# Mutating a minibinder against a Tritrichomonadida thioredoxin

The target is a Tritrichomonadida thioredoxin: MSASNILVFKGDKEALTQQVISAGGLVVVDFHASWCPSCRKLAQSLPKIANEYPNVLFLKSDVDEAKDLAAAFSISSIPHCKFFKVGDDKQLNELGSVTGANNTQIYQKLKDFA

The starting design is a 63-residue minibinder: ESLREYYRRVAKRGGEVGATPEEDEVLIRVDEVAFKDAPSPEEAEAARRALRVVEEALERRAQ

Here is the predicted structure of the unmutated complex.
């Protein structure tokens, strides 16, 4: 059903930066909404993906609840996954993104960046 | 009501009521038609019929 490395995230960009610093590794943000059928489809597969990558933190951000975060990253299509680490300067480093419920591309990014 | 508006309304209702995986697959295919460049009239009509089927199923369960 769910995995221990998937969390609901309601913060803004500054809170995201602190979360990624605390995680110390790859963080994936799944931008989604409850009205989105493709988002529901991705939600069904995400626990399996997350269990295969237990050292990656997956954050679910509802674009209707966390509008500031969606705006900060100019999210115009969902589901949308963004892949982050922090650099030595403690700034978010966006490594890549996947648009749509595309598990193949999500696995490819995980292999590249995890 | 345009196809895009109708799709969005039914998809939202699906989140509220709890669309089945089969209903979500239908909605995903309608999305592909509604937001592509220049869907044919036949594609648009088929998409509207599919939306009506999903909508009616959702409303039966919501009662």
């Amino acid at each position: 059903m769910s995995a221990s490395n998937i969390l609901v995230f309601k913060g803004d960009k500054e809170a995201l930066t602190q979360q990624v610093i605390s995680a110390g590794g790859l963080v994936v943000v799944d931008f989604h909404a409850s009205w989105c059928p493709s988002c529901r489809k991705l939600a069904q597969s995400l626990p399996k993906i997350a269990n295969e990558y237990p050292n990656v933190l997956f954050l679910k951000s509802d674009v209707d609840e966390a509008k500031d975060l969606a705006a900060a990253f100019s999210i115009s299509s969902i589901p949308h996954c963004k892949f982050f680490k922090v650099g030595d300067d403690k700034q978010l480093n966006e490594l890549g993104s996947v648009t749509g419920a595309n598990n193949t591309q999500i696995y490819q990014k995980l292999k590249d960046f995890a | 009501e345009s196809l895009r508006e109708y799709y969005r309304r039914v998809a939202k209702r699906g989140g509220e009521v709890g669309a089945t995986p089969e209903e979500d697959e239908v909605l995903i295919r309608v999305d592909e038609v509604a937001f592509k460049d220049a869907p044919s009239p036949e594609e648009a009509e088929a998409a509207r019929r599919a939306l009506r089927v999903v909508e009616e199923a959702l409303e039966r369960r919501a009662q």

The site on the target includes helical residues Pro37, Ser38, Arg40 and Lys41, loop residues Trp35, Cys36 and Ser76 to Pro79, and Thr99 in a strand. The binder faces it with its first and second helices. All structures and binding effects described here are computed, not measured.

## K12M and E25S

What happens with K12M in the first helix and E25S in the second?

Predicted affinity falls relative to the starting design. The binder's Lys12 lies against the target's Trp35, and its Glu25 forms a salt bridge with the target's Lys41. Serine cannot supply that charge, but the candidate has no reliable placement, and either mutation could be responsible.

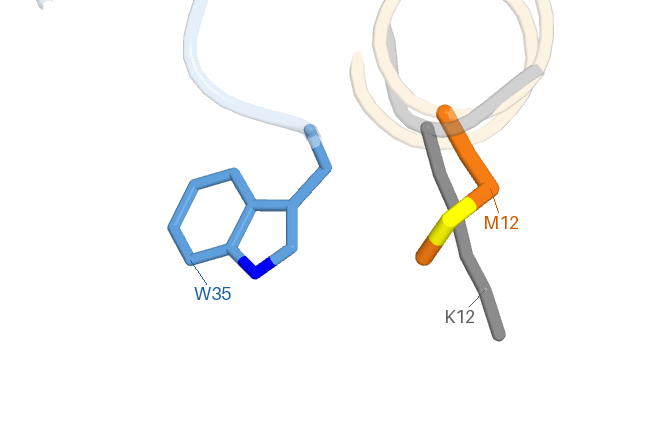
K12M beside the target's Trp35, with the old side chain gray, the new one orange and target residues blue. In every panel, a dashed line is a polar contact in that particular model; the text follows the consensus of the predictions, so the two can differ.

## D24L

How does D24L, in the second helix, fare?

It is predicted to diminish binding sharply. The binder's Asp24 touches the target's Pro37 and pairs with its Arg40. Leucine leaves that arginine without its acidic partner, which may be why the candidate finds no dependable position.

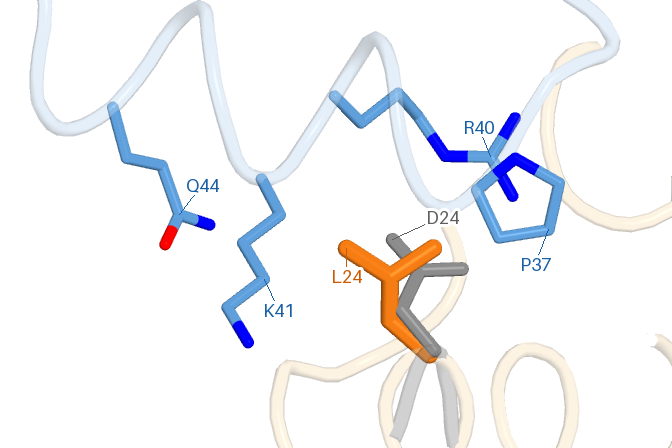
D24L laid onto the earlier design's pose, with the target's Pro37, Arg40, Lys41 and Gln44.

## L27F

What does L27F do in the same helix?

Predicted affinity falls steeply. The binder's Leu27 rests on the target's Pro37, a nonpolar pairing. Phenylalanine is also nonpolar, yet the binding arrangement becomes uncertain, suggesting that shape matters here too.

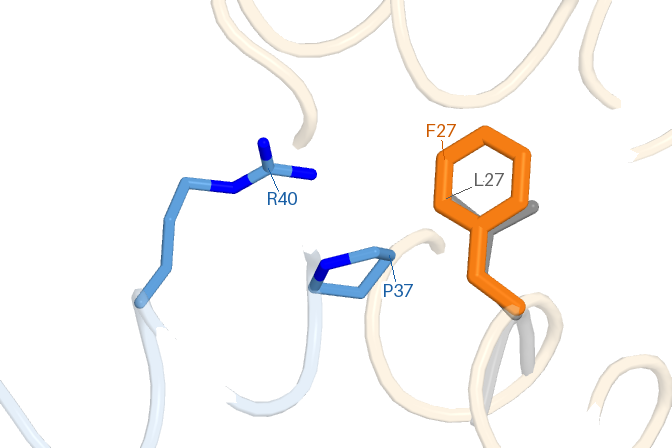
L27F with the target's Pro37 and Arg40.

## A11N and K12E

What comes of pairing A11N with K12E in the first helix?

The pair is predicted to diminish binding greatly. The binder's Ala11 meets the target's Pro37, and Lys12 meets Trp35. Asparagine adds polar bulk, while glutamate reverses the charge and shortens the side chain. Either might disturb these ring contacts, though no trustworthy complex emerges to show it.

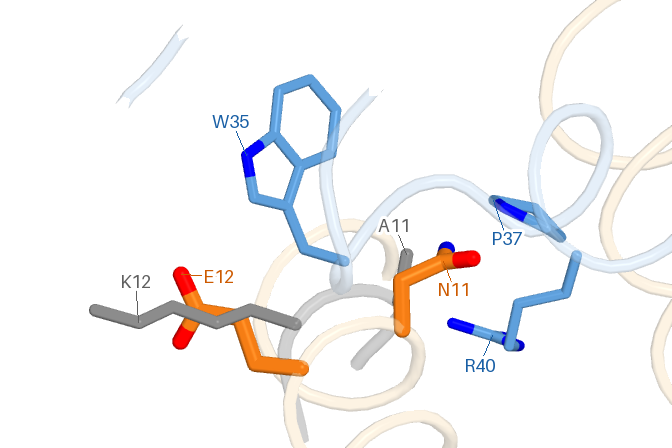
A11N and K12E with the target's Trp35, Pro37 and Arg40.

## L27Q

How does position 27 respond to L27Q?

Predicted affinity falls a long way. Glutamine brings a polar amide to the spot where leucine covers the target's Pro37, and the binder's placement becomes unclear. Together with L27F, this suggests a need for both leucine's shape and its nonpolar surface.

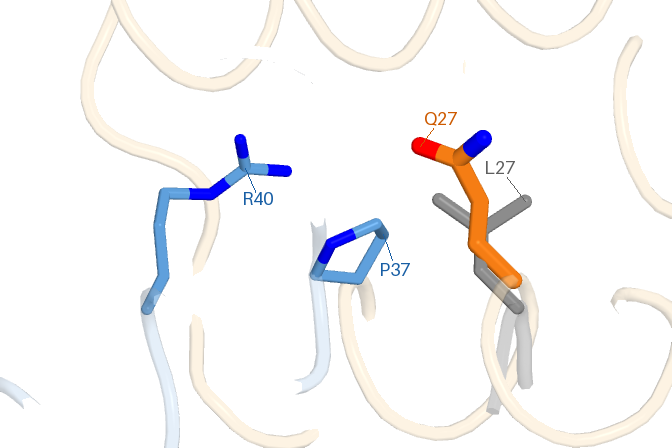
L27Q with the target's Pro37 and Arg40.

## D24S

What is the effect of D24S?

It is predicted to diminish binding severely, and no convincing complex forms. Serine is polar but lacks aspartate's charge. Since leucine does badly here too, the likeliest common cause is the lost salt bridge to the target's Arg40.

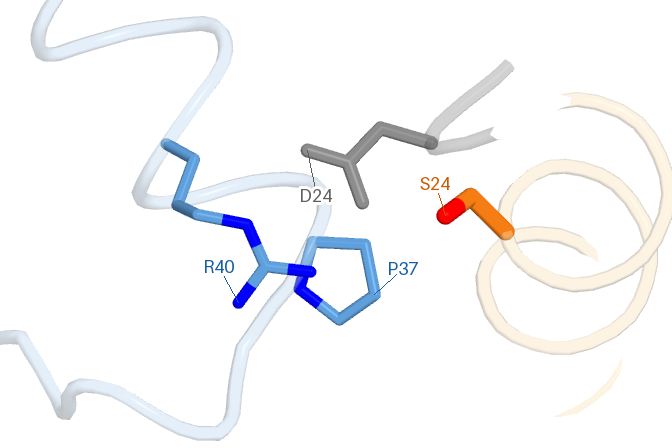
D24S with the target's Pro37 and Arg40.

## P21M and E25A

How do P21M and E25A, both in the second helix, work together?

Predicted affinity falls heavily. The binder's Pro21 only grazes the target's Gln44, while Glu25 pairs with Lys41. Alanine removes that charge, and methionine frees a backbone that proline restrains. With the candidate's position unresolved, the two effects cannot be separated.

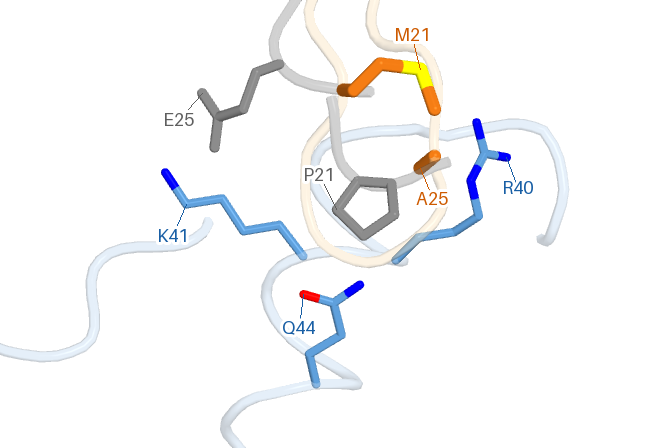
E25A and P21M laid onto the earlier design's pose, with the target's Arg40, Lys41 and Gln44.

## D24I and I28Y

What follows from D24I with I28Y, one helical turn apart?

They are predicted to diminish binding drastically, leaving no credible arrangement. Isoleucine at 24 again removes the partner of the target's Arg40, which could be explanation enough. Tyrosine might also crowd the space where the binder's Ile28 meets the target's Pro37, Ser38 and Lys41.

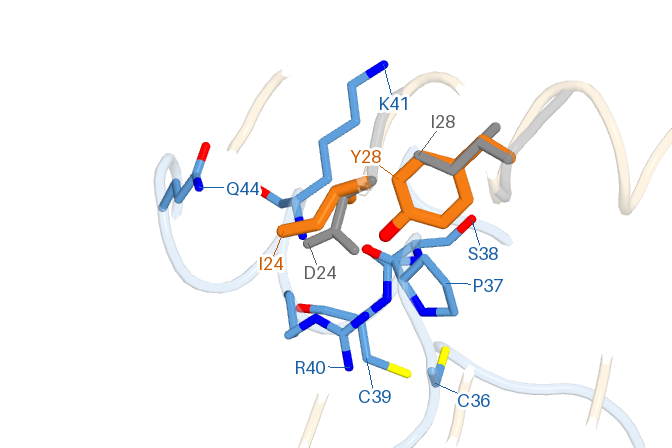
I28Y and D24I laid onto the earlier design's pose, with the target's Cys36 to Lys41 and Gln44.

## R8E and G15A

What do R8E and G15A do in the first helix?

Predicted affinity rises, and this candidate replaces the starting design as the best design so far. The binder's Arg8 has no steady contact, and Gly15 only brushes the target's Ser34 and Arg40. Both new residues, Glu8 and Ala15, lie against the target's Trp35. Fuller cover of that ring may explain the gain, as may alanine's preference for helices, but neither mutation can be credited alone.

The binder also shifts. Its Ala11 moves from Pro37 to Trp35, its Asp31 gains a hydrogen bond to Ser38, and its Phe35 reaches Ser77. Ile28 leaves Ser38, and Glu25 loses its salt bridge to Lys41, so that bridge appears dispensable in this arrangement.

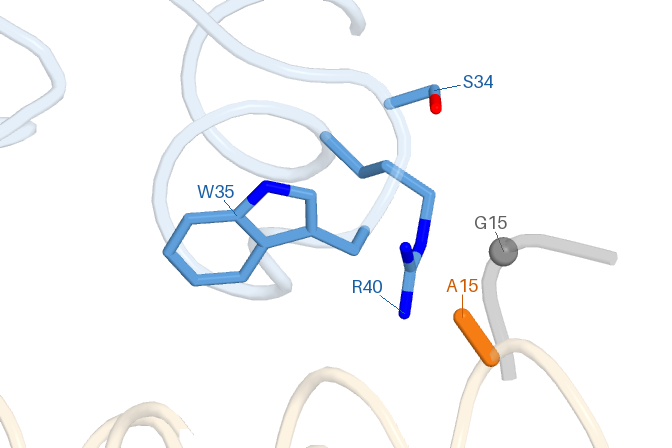
G15A with the target's Ser34, Trp35 and Arg40.

## A11Y and A15L

With Glu8 and Ala15 carried forward, how do A11Y and A15L fare?

Predicted affinity falls far below that of the best design so far. Both binder alanines sit against the target's Trp35, and their replacements yield no reliable complex. Larger side chains may hold the helix away from the ring, though either one could be the cause.

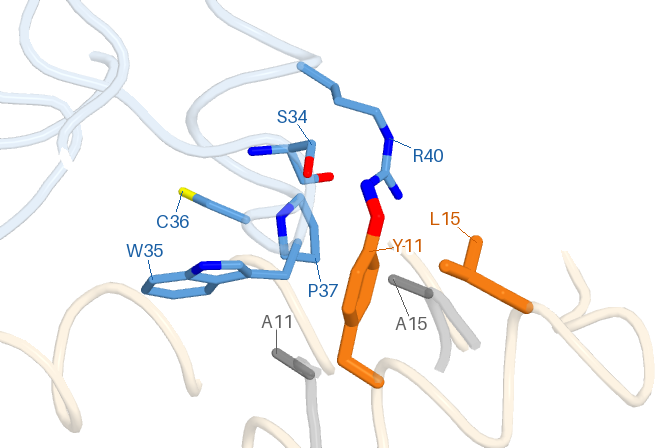
A11Y and A15L with the target's Ser34 to Pro37 and Arg40.

## E8I and L27D

What about E8I in the first helix with L27D in the second?

This combination is predicted to diminish binding sharply, and the placement is uncertain. Isoleucine replaces the glutamate lying along the target's Trp35, while aspartate puts a charge where leucine covers Pro37. Given the earlier sensitivity of position 27, L27D is the stronger suspect.

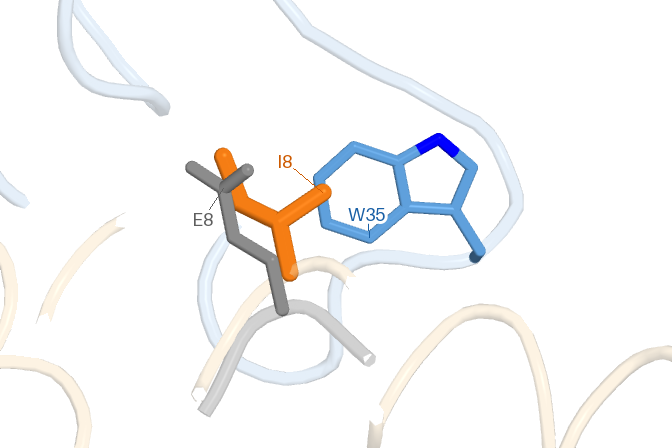
E8I with the target's Trp35.

## E8A and L27V

How does the binder take E8A together with L27V?

Predicted affinity falls steeply, with no dependable arrangement. Both side chains shrink, so Ala8 may offer less surface to the target's Trp35, and Val27 may fall short of its Pro37. This fits a preference for leucine at 27, although valine is not tested alone.

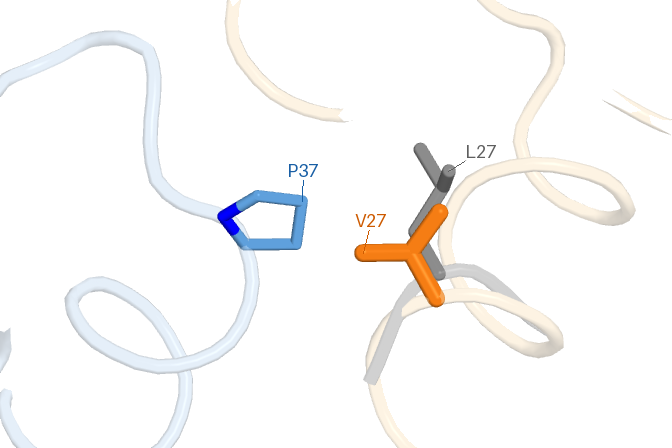
L27V with the target's Pro37.

## A15F and I28E

What happens when A15F accompanies I28E?

The pair is predicted to diminish binding. Phe15 keeps alanine's contact with the target's Trp35 and adds Ser34. Glu28 still touches the target's Pro37 and trades isoleucine's packing against Lys41 for a salt bridge. These contacts alone do not explain the loss, though burying a charge beside proline or crowding Trp35 could contribute.

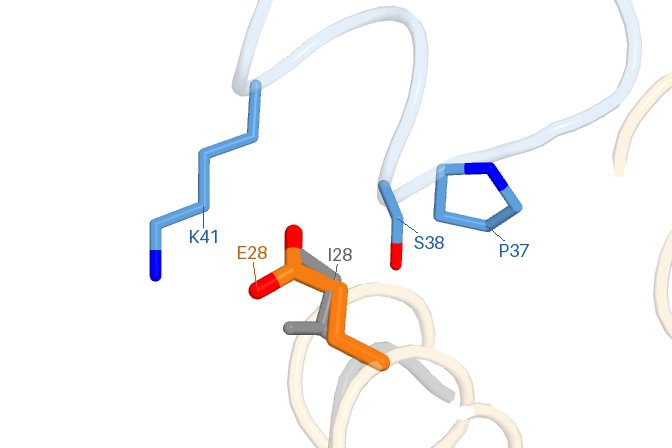
I28E with the target's Pro37, Ser38 and Lys41.

## K12Y and D24S

What results from combining K12Y with D24S?

Predicted affinity falls greatly, and the binder has no clear position. Tyrosine replaces the lysine against the target's Trp35, and serine removes the salt bridge to Arg40. D24S alone is very damaging in the starting design, so this says little about Tyr12.

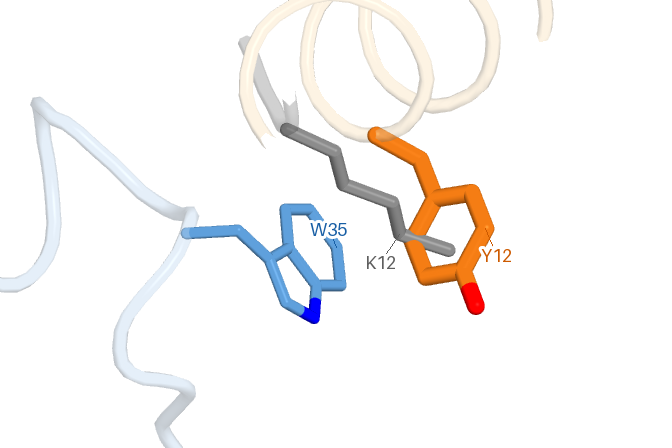
K12Y with the target's Trp35.

## Y7W and F35M

How do Y7W in the first helix and F35M in the second perform?

They are predicted to boost binding, and both enter the best design so far. The binder's Tyr7 only skims the target's Pro37 and Ser38, whereas Trp7 presses against Trp35 and Pro37. At the binder's position 35, phenylalanine's contact with the target's Ser77 gives way to methionine's with Gly100. Tryptophan's broader ring plausibly suits the nonpolar patch, but the credit cannot be divided.

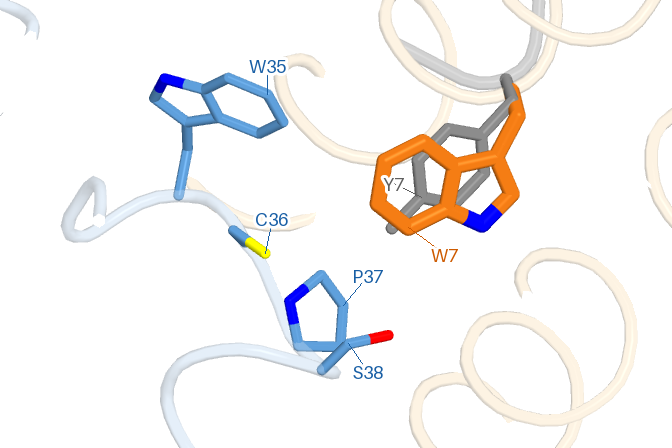
Y7W with the target's Trp35, Cys36, Pro37 and Ser38.

## M35V

What does M35V do at the same second-helix position?

Predicted affinity rises, and valine is kept. The binder's Met35 touches the target's Gly100, whereas Val35 settles against Thr99. The binder's Asp31 also nestles against the target's Ser38 while keeping its hydrogen bond. A shorter, less flexible side chain may let this stretch of helix sit more snugly.

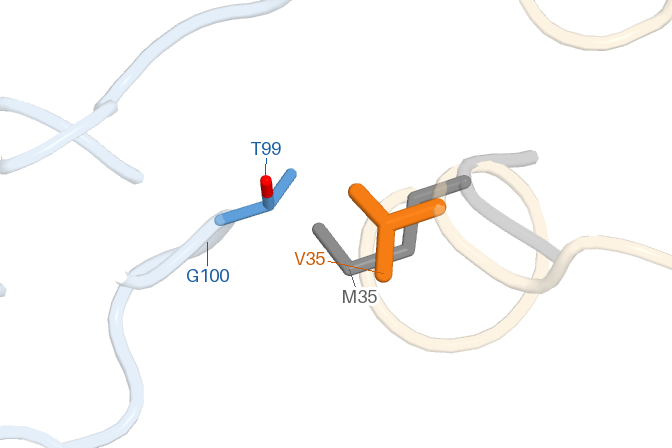
M35V with the target's Thr99 and Gly100.

## The resulting design

The best design overall carries Y7W, R8E, G15A and F35V: ESLREYWERVAKRGAEVGATPEEDEVLIRVDEVAVKDAPSPEEAEAARRALRVVEEALERRAQ

Its predicted affinity is far above that of the starting design, and its interface is modelled with confidence.

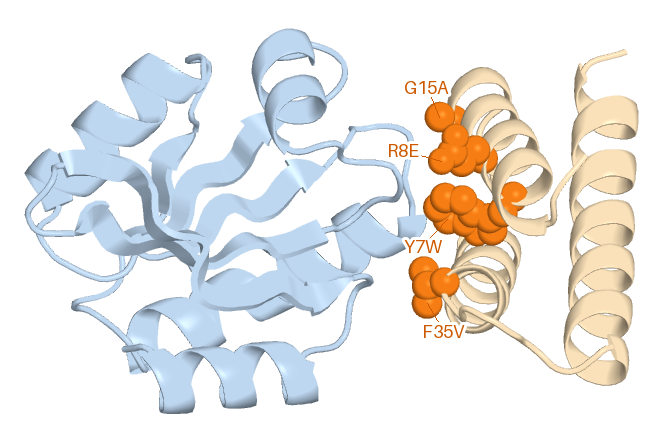
The whole final complex, with the target pale blue, the binder pale orange and side chains that differ from the start as orange spheres.

## What this target wants from a binder

The predictions favor surrounding the target's Trp35 with the binder's first helix. Trp7 supplies a broad ring, Glu8 and Lys12 long side chains, and Ala11 and Ala15 small ones. Evidence at these positions comes from paired mutations, so the individual preferences are tentative.

On the second helix, the clearest predicted preferences are aspartate at 24, paired with the target's Arg40, and leucine at 27, against its Pro37. The binder's Ile28 adds nonpolar contact with Pro37 and Lys41, and its Asp31 hydrogen bonds to Ser38. Farther along the site, compact Val35 meets the target's Thr99, while Arg4 from the first helix lies against Ser77.

The predictions argue against removing the charge at 24 or replacing Leu27 and, less firmly, against enlarging residues 11 and 15. A salt bridge to the target's Lys41 appears optional, since the best design has none.